The target is an ABM domain-containing protein, and its site combines an alanine-rich helical surface with neighbouring strands and loops.

Target sequence: MEEHFVWVTTRRIRPGTLEDFEKAWRPAIRPQGMHRALAYWSEDGQEITGVSFWDSKEACESWRASEPEAQRRAAMAPYIVEERDGFYRGRELVIPGGSPG

The binder is an antibody Fv that starts as: VH: QVQLVQSGAEVKKPGSSVKVSCKASGYTSPFAEYSWVRQAPGQGLEWIGGIYVLTDITNYNAKFQGRVTITVDKSTTTAYMELSSLRSEDTAVYFCARIDYYTGKTGMDVWGQGTTVTVSS VL: DIQMTQSPSSLSASVGDRVTITCKASQSIFKLLAWYQQKPGKAPKFLIYAASKRASGVPDRFSGSGSGTDFTLTISSLQPEDFATYFCQQDYWLRFTFGQGTKLEIK

Predicted starting complex, target first:
């Protein structure tokens, strides 16, 4: 099974700033070594979870230290109340017998 | 380093307007917010409003909504605060201050020297 | 609006003392609290952001703590240059508010 390095972010944003946050959140360029990204919003729109999948820990750390990432963080900063990061190793879980609805 | 230099002291009559400038020199950033804070004699700090350079979005203290305008001239890196319909209780020192979101240290990290505005009949 | 209430309004202390100043928010501001130092006739100076993080160049004797509604600024060993007025400031709503200030005087 192929193992991925995963960076998870969870951010609470200030009320009424979702649209402005989303504009700042999108990277200007594709991160080197990132091969998938997913975004989830809470039902009230005040918490956003990002999940990104990386070729390696080193690729993720290089991106997180890059100038484009520093600018992206600066653009998001006015809208963020709290944030936390999680770092994981993972693989695709194949679930037997599942039937899509 | 960044310095904020404000325009000089003003003496005004009630009912008039004042416009205070705040020029940023040295390193400047599009991720900056310029805020205005005043301090009446012997009193604490009162936030008036601010402008985020990246978006030109302004926020104002409701107390001043309708008689304050905050702008920034990006070509000269100068922020302005104009307060109209002046009253004697507007007598204060007016400070500009910067928040630089690029540093990740979210607070008013650089302050101007202050501009004394005196409103008297 | 979020009201910020500081305690005490003033205190007297000696060089070398440990002092604690408190700041209470009228509703939760999470950790979106900053502290400033102001000396007479001067602009405020940035001390603490995000409740507990020191600004650049701020000595280790300054520390902040708290979250939600209750926050403290602690000076572990007062120096002569620390006698000033201290203000807390919330930035949870982009309409900032300051506490009324705490004047720290030499005893």
């Amino acid at each position: 099974m192929e193992e991925h390095f995963v960076w998870v972010t969870t951010r609470r944003i200030r009320p009424g700033t979702l649209e402005d946050f989303e504009k700042a959140w999108r990277p200007a360029i594709r991160p080197q070594g990132m091969h998938r990204a997913l975004a989830y919003w809470s039902e009230d729109g005040q918490e956003i979870t990002g999940v990104s999948f990386w070729d390696s820990k080193e690729a993720c750390e290089s991106w997180r230290a890059s100038e484009p990432e520093a600018q992206r963080r600066a653009a998001m900063a006015p809208y963020i109340v709290e944030e936390r990061d999680g770092f994981y190793r993972g693989r695709e879980l194949v679930i037997p017998g599942g039937s899509p609805g | 380093q960044v310095q904020l230099v404000q325009s000089g002291a003003e003496v005004k009559k009630p009912g008039s307007s004042v416009k205070v400038s705040c020029k940023a020199s040295g390193y400047t950033s599009p991720f900056a917010e310029y805020s205005w804070v005043r301090q009446a004699p012997g009193q604490g700090l009162e936030w008036i409003g601010g402008i985020y350079v990246l978006t030109d979005i302004t926020n104002y203290n409701a107390k001043f909504q309708g008689r304050v305008t905050i702008t920034v001239d990006k070509s000269t890196t100068t922020a302005y605060m104009e307060l109209s319909s002046l009253r004697s209780e507007d007598t204060a020192v007016y400070f500009c201050a910067r928040i630089d979101y690029y540093t990740g240290k979210t607070g008013m990290d650089v302050w101007g020297q202050g501009t004394t505005v005196t409103v008297s009949s | 609006d979020i009201q910020m209430t500081q305690s005490p309004s003033s205190l007297s202390a000696s060089v070398g003392d440990r002092v604690t100043i408190t700041c209470k928010a009228s509703q939760s501001i999470f950790k979106l609290l900053a502290w400033y130092q102001q000396k007479p006739g001067k602009a405020p100076k940035f001390l603490i952001y995000a409740a507990s993080k020191r600004a650049s160049g701020v000595p280790d004797r300054f520390s902040g703590s708290g979250s939600g509604t209750d926050f403290t600024l602690t000076i572990s060993s007062l120096q002569p240059e620390d006698f000033a007025t201290y203000f807390c400031q919330q930035d949870y709503w982009l309409r900032f508010t300051f506490g009324q200030g705490t004047k720290l005087e030499i005893k």

The prefixes H: and L: mark its heavy and light chains, each numbered sequentially, while target residues have no prefix. The heavy chain covers the helical stretch from E67 to P78, and the light chain meets R12, R14, P15, V81 and E82. All structures and effects on binding are a model's predictions, presumably sensible but never measured. Each variant is built on and compared with the incumbent, the best design so far.

What does H:Y102I do, given that this CDR-H3 tyrosine hydrogen-bonds to E67 and lies against E67, A70, Q71 and A74?

Predicted affinity is far lower, and the binder can no longer be placed with confidence. Isoleucine is shorter and has no hydroxyl, so it probably can neither cover the same length of helix nor engage E67.

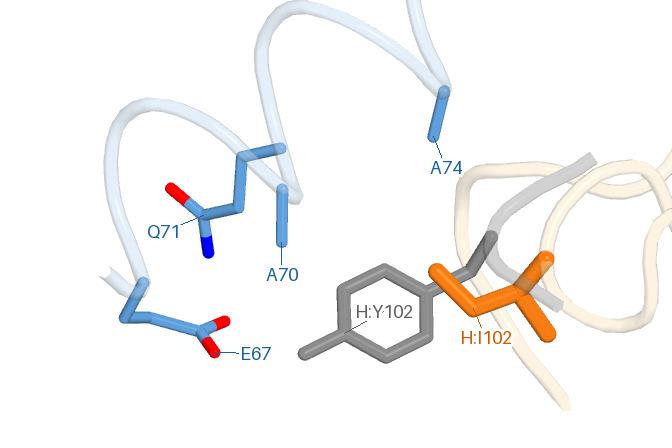
H:Y102I beside E67, A70, Q71 and A74, with the old side chain gray, the new one orange and target residues blue. Dashes in these pictures mark polar contacts in a single prediction; some don't hold up in repeat predictions, and the text doesn't count them.

In CDR-L3, L:Y92 rests on V81 and makes a backbone hydrogen bond to R14. How does L:Y92M compare?

Predicted affinity is about the same, so the incumbent stays. Methionine only grazes R14, and the contacts do not explain why their loss costs so little.

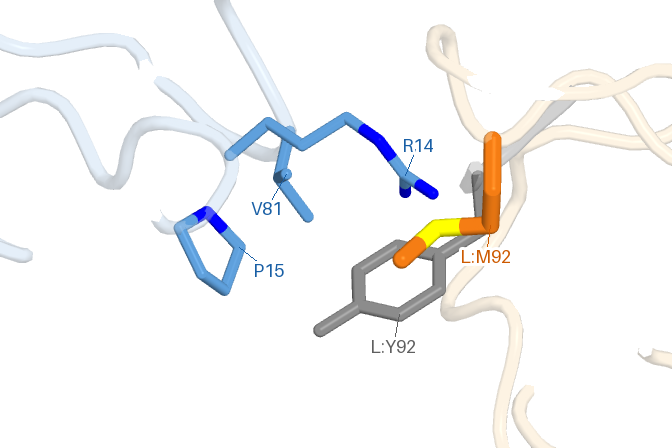
L:Y92M with R14, P15 and V81.

H:Y101F removes the hydroxyl from a CDR-H3 ring that sits on A74, A77 and P78. What follows?

The substitution leaves predicted affinity essentially unchanged and is not kept. Phenylalanine touches the same residues, which suggests that the ring does the work on this nonpolar patch.

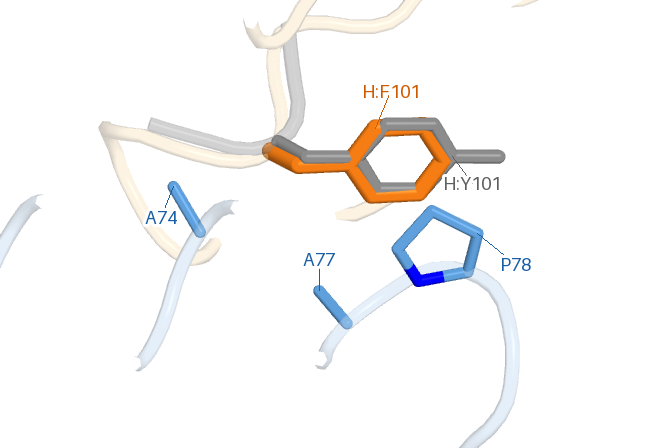
H:Y101F with A74, A77 and P78.

What happens with H:I57H, at a CDR-H2 position where isoleucine just brushes D20?

The variant is level with the incumbent in predicted affinity and is set aside. Histidine finds no lasting contact. Being mostly uncharged at neutral pH, it presumably offers the aspartate little attraction.

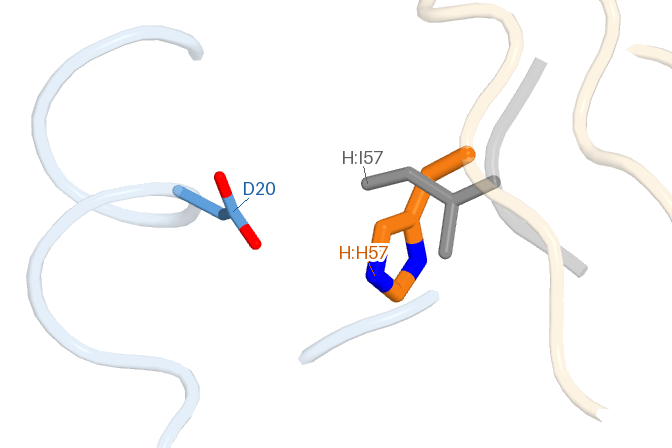
H:I57H near D20.

L:L94 in CDR-L3 leans on R14. What is the effect of L:L94V?

Predicted affinity hardly moves, and leucine stays. The shorter valine leaves R14 and only skims T17, so this contact with R14 seems to contribute little.

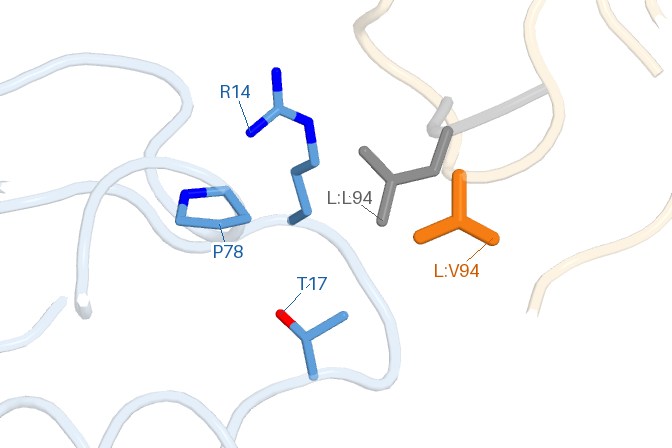
L:L94V with R14, T17 and P78.

Suppose H:Y101L is paired with L:D91K. The tyrosine covers A74, A77 and P78, while the CDR-L3 aspartate holds R14 through a salt bridge and a backbone hydrogen bond. How does the pair fare?

It has lower predicted affinity and yields no reliable pose. Lysine would put a positive charge beside R14, and leucine would remove a flat ring from the helix. Either could be responsible.

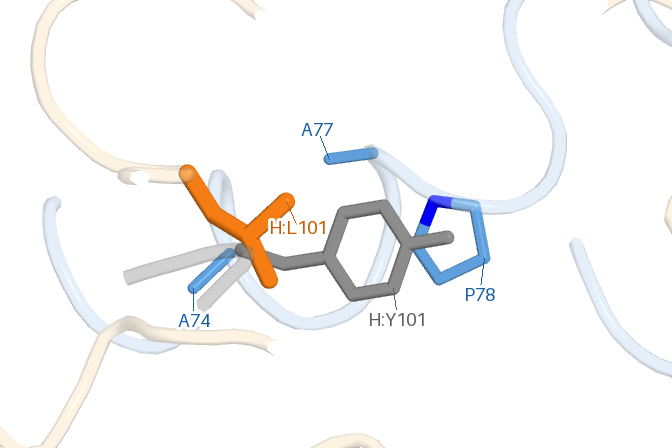
H:Y101L with A74, A77 and P78.

In CDR-H1, H:F31 lies across Q71, A74 and A75. What comes of H:F31I?

There is no appreciable change in predicted affinity, so phenylalanine remains. Isoleucine keeps only A74, and the binder shifts: H:Y101 loses A74 and H:Y102 loses E67. In exchange, H:L54 reaches A74, L:K31 forms a salt bridge with E82, and L:Y92 hydrogen-bonds to R12. These gains plausibly offset the losses.

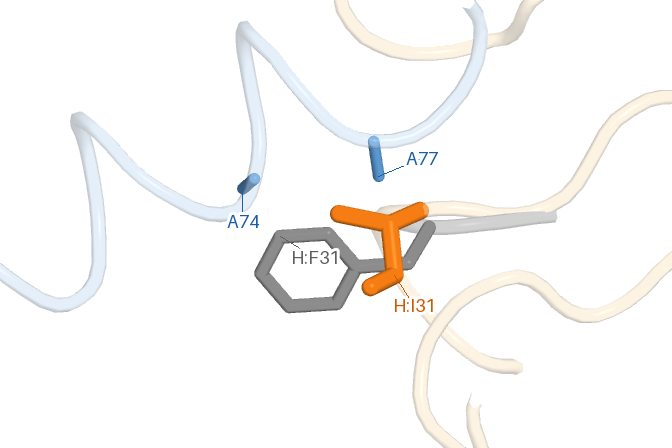
H:F31I with A74 and A77, the old binder laid onto the new pose.

What if H:Y101I replaces the ring on A74, A77 and P78, while L:W93V replaces the CDR-L3 tryptophan resting on P15?

Predicted affinity is much lower, with no trustworthy pose to inspect. Both substitutions trade a broad aromatic face beside a proline for a smaller, branched side chain. Lost packing is a likely cause, though their separate shares are unknown.

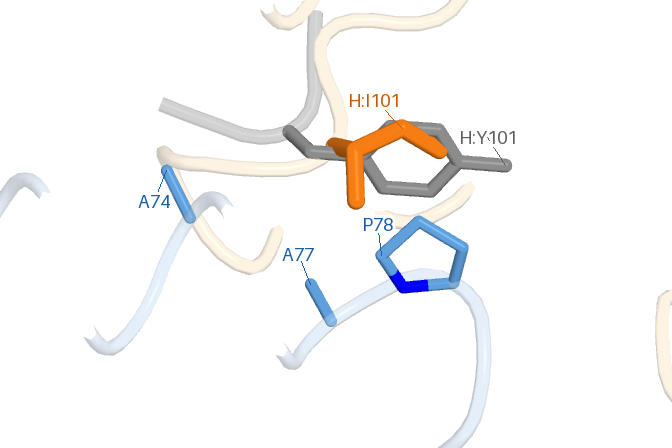
H:Y101I with A74, A77 and P78, the variant laid onto the earlier design's pose.

L:L32 in CDR-L1 touches V81. How does the design respond to L:L32W?

The result is a far lower predicted affinity, and the starting design remains the incumbent. The variant's placement is uncertain, but the rigid, bulky indole may simply not fit the space beside V81.

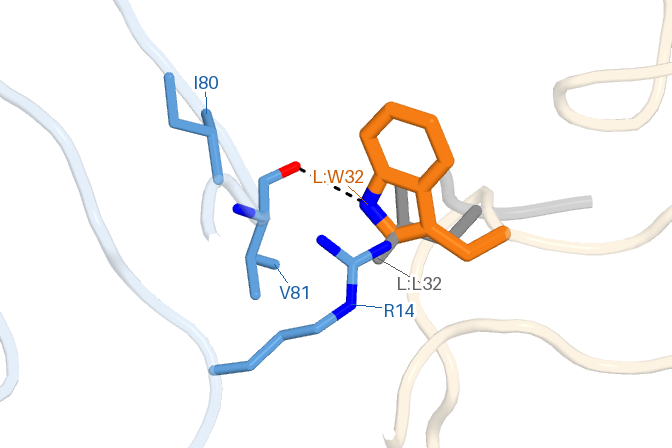
L:L32W with R14, I80 and V81.

Return to H:I57 and its glancing contact with D20. What does H:I57K bring?

Predicted affinity is higher, and this variant becomes the incumbent. Lysine lies against D20 and forms a salt bridge with it, although H:Y102 loses touch with Q71. Since histidine made no difference here, the gain probably comes from a full positive charge on a long, flexible side chain.

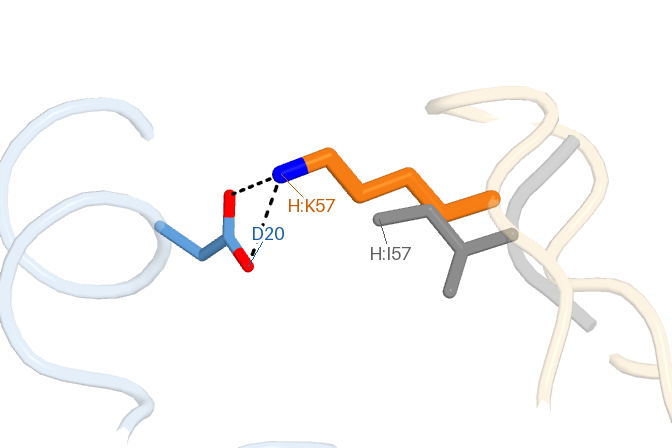
H:I57K near D20.

H:T106 in CDR-H3 has no persistent contact with the target. Where does H:T106R leave the design?

Predicted affinity stays about where it was, and threonine is retained. Arginine hydrogen-bonds to the backbone of A77 and I80, but it also brings its positive charge close to R14, and L:Y92 loses a contact with P15. These costs may cancel the benefit of the new bonds.

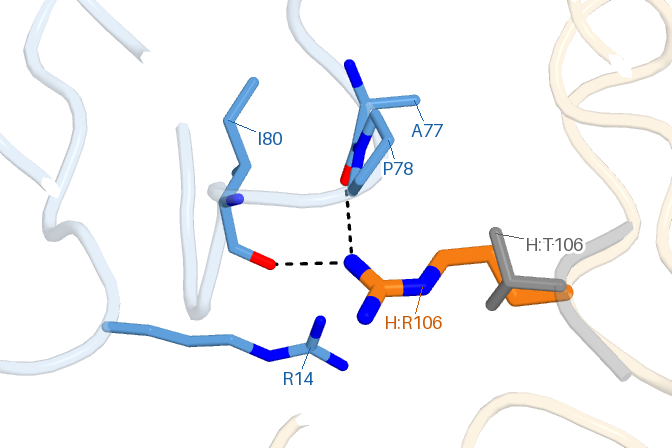
H:T106R with R14, A77, P78 and I80.

In the incumbent, H:Y52 of CDR-H2 sits on P78 and hydrogen-bonds to the backbone of A74, while L:L94 touches R14. What results from combining H:Y52N and L:L94F?

Together they give higher predicted affinity, and both are carried forward. Yet asparagine only brushes P78, and phenylalanine has no stable partner on the target. The contacts do not explain the gain, and neither substitution can be credited alone.

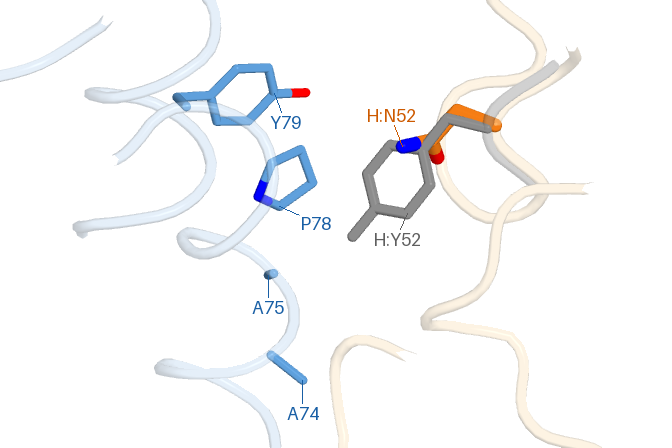
H:Y52N with A74, A75, P78 and Y79.

H:Y102 now hydrogen-bonds to E67 and lies along E67, A70 and A74, while L:F30 in CDR-L1 meets R12 and V81. How does H:Y102L with L:F30Y compare?

This variant is lower in predicted affinity and is dropped. Leucine keeps only A74, whereas the new light-chain tyrosine retains R12 and V81 and adds E82. The loss at H:102 is the likelier cause, in keeping with H:Y102I.

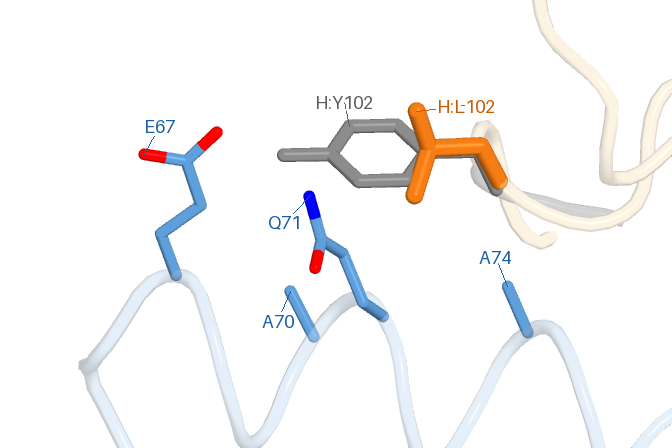
H:Y102L with E67, A70, Q71 and A74.

What if L:F30Y, at the ring touching R12 and V81, comes instead with L:L32R, at the leucine touching V81?

Predicted affinity comes out higher, making this the incumbent. Tyrosine again adds E82, and arginine maintains the contact with V81. Its flexible chain may fit where tryptophan apparently could not, but this pair alone cannot show which substitution matters.

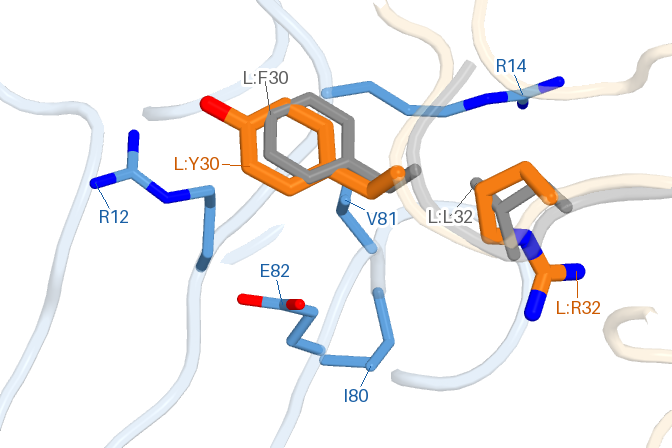
L:F30Y and L:L32R with R12, R14, I80, V81 and E82.

L:Y30 now rests against R12, V81 and E82. What happens when L:Y30F restores phenylalanine, leaving L:R32 in place?

The two designs have similar predicted affinity, so the incumbent keeps its tyrosine. Phenylalanine reaches the same residues, including E82. The hydroxyl thus appears dispensable, which points to L:L32R as the source of the previous gain, though its contact with V81 does not reveal why.

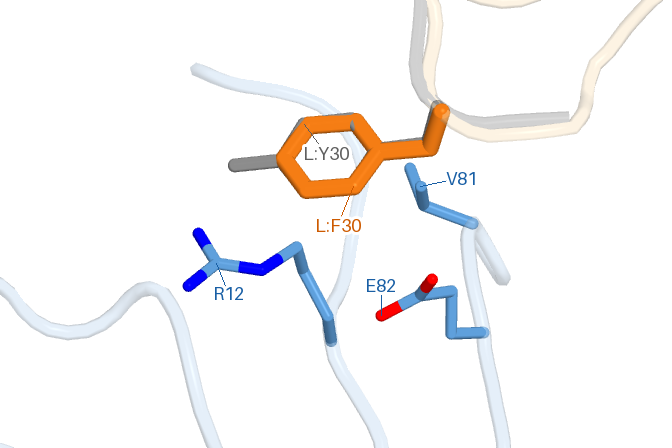
L:Y30F with R12, V81 and E82.

The best design overall carries H:Y52N, H:I57K, L:F30Y, L:L32R and L:L94F. Its interface is modelled with confidence, and its predicted affinity is far higher than that of the start.

Its sequence is: VH: QVQLVQSGAEVKKPGSSVKVSCKASGYTSPFAEYSWVRQAPGQGLEWIGGINVLTDKTNYNAKFQGRVTITVDKSTTTAYMELSSLRSEDTAVYFCARIDYYTGKTGMDVWGQGTTVTVSS VL: DIQMTQSPSSLSASVGDRVTITCKASQSIYKRLAWYQQKPGKAPKFLIYAASKRASGVPDRFSGSGSGTDFTLTISSLQPEDFATYFCQQDYWFRFTFGQGTKLEIK

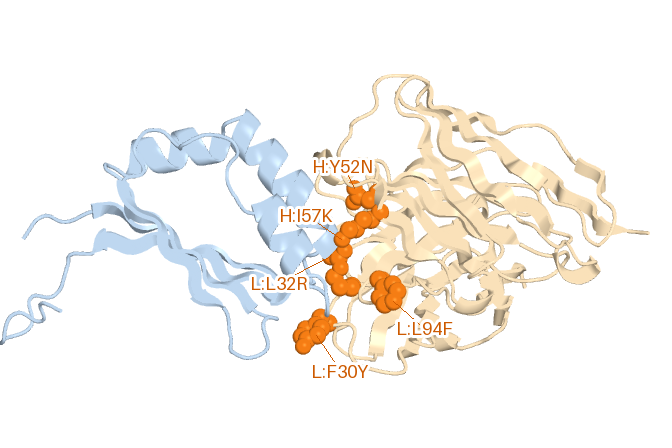
The whole final complex, with the target pale blue, the binder pale orange and side chains that differ from the start shown as orange spheres.

Against this target, the predictions favor aromatic rings on the helical surface. The clearest case is tyrosine at H:102, which spans A70 and A74 and hydrogen-bonds to E67. At H:101, either tyrosine or phenylalanine serves to cover A74, A77 and P78. Away from that surface, lysine at H:57 is favored as a partner for D20.

On the light chain, they favor arginine at L:32 beside V81, with either phenylalanine or tyrosine at L:30. L:D91, L:Y92 and L:W93 hold R14 through backbone hydrogen bonds, and the two rings also cover P15. The aspartate and tryptophan seem worth keeping, although each is replaced only alongside H:Y101. Asparagine at H:52 and phenylalanine at L:94 are favored as a pair, while H:31, H:106 and L:92 tolerate the substitutions tried.

The predictions argue against aliphatic replacements for H:Y102 and against tryptophan at L:32. With less certainty, they also discourage removing the rings at H:101 and L:93, or placing a positive charge at L:91 opposite R14.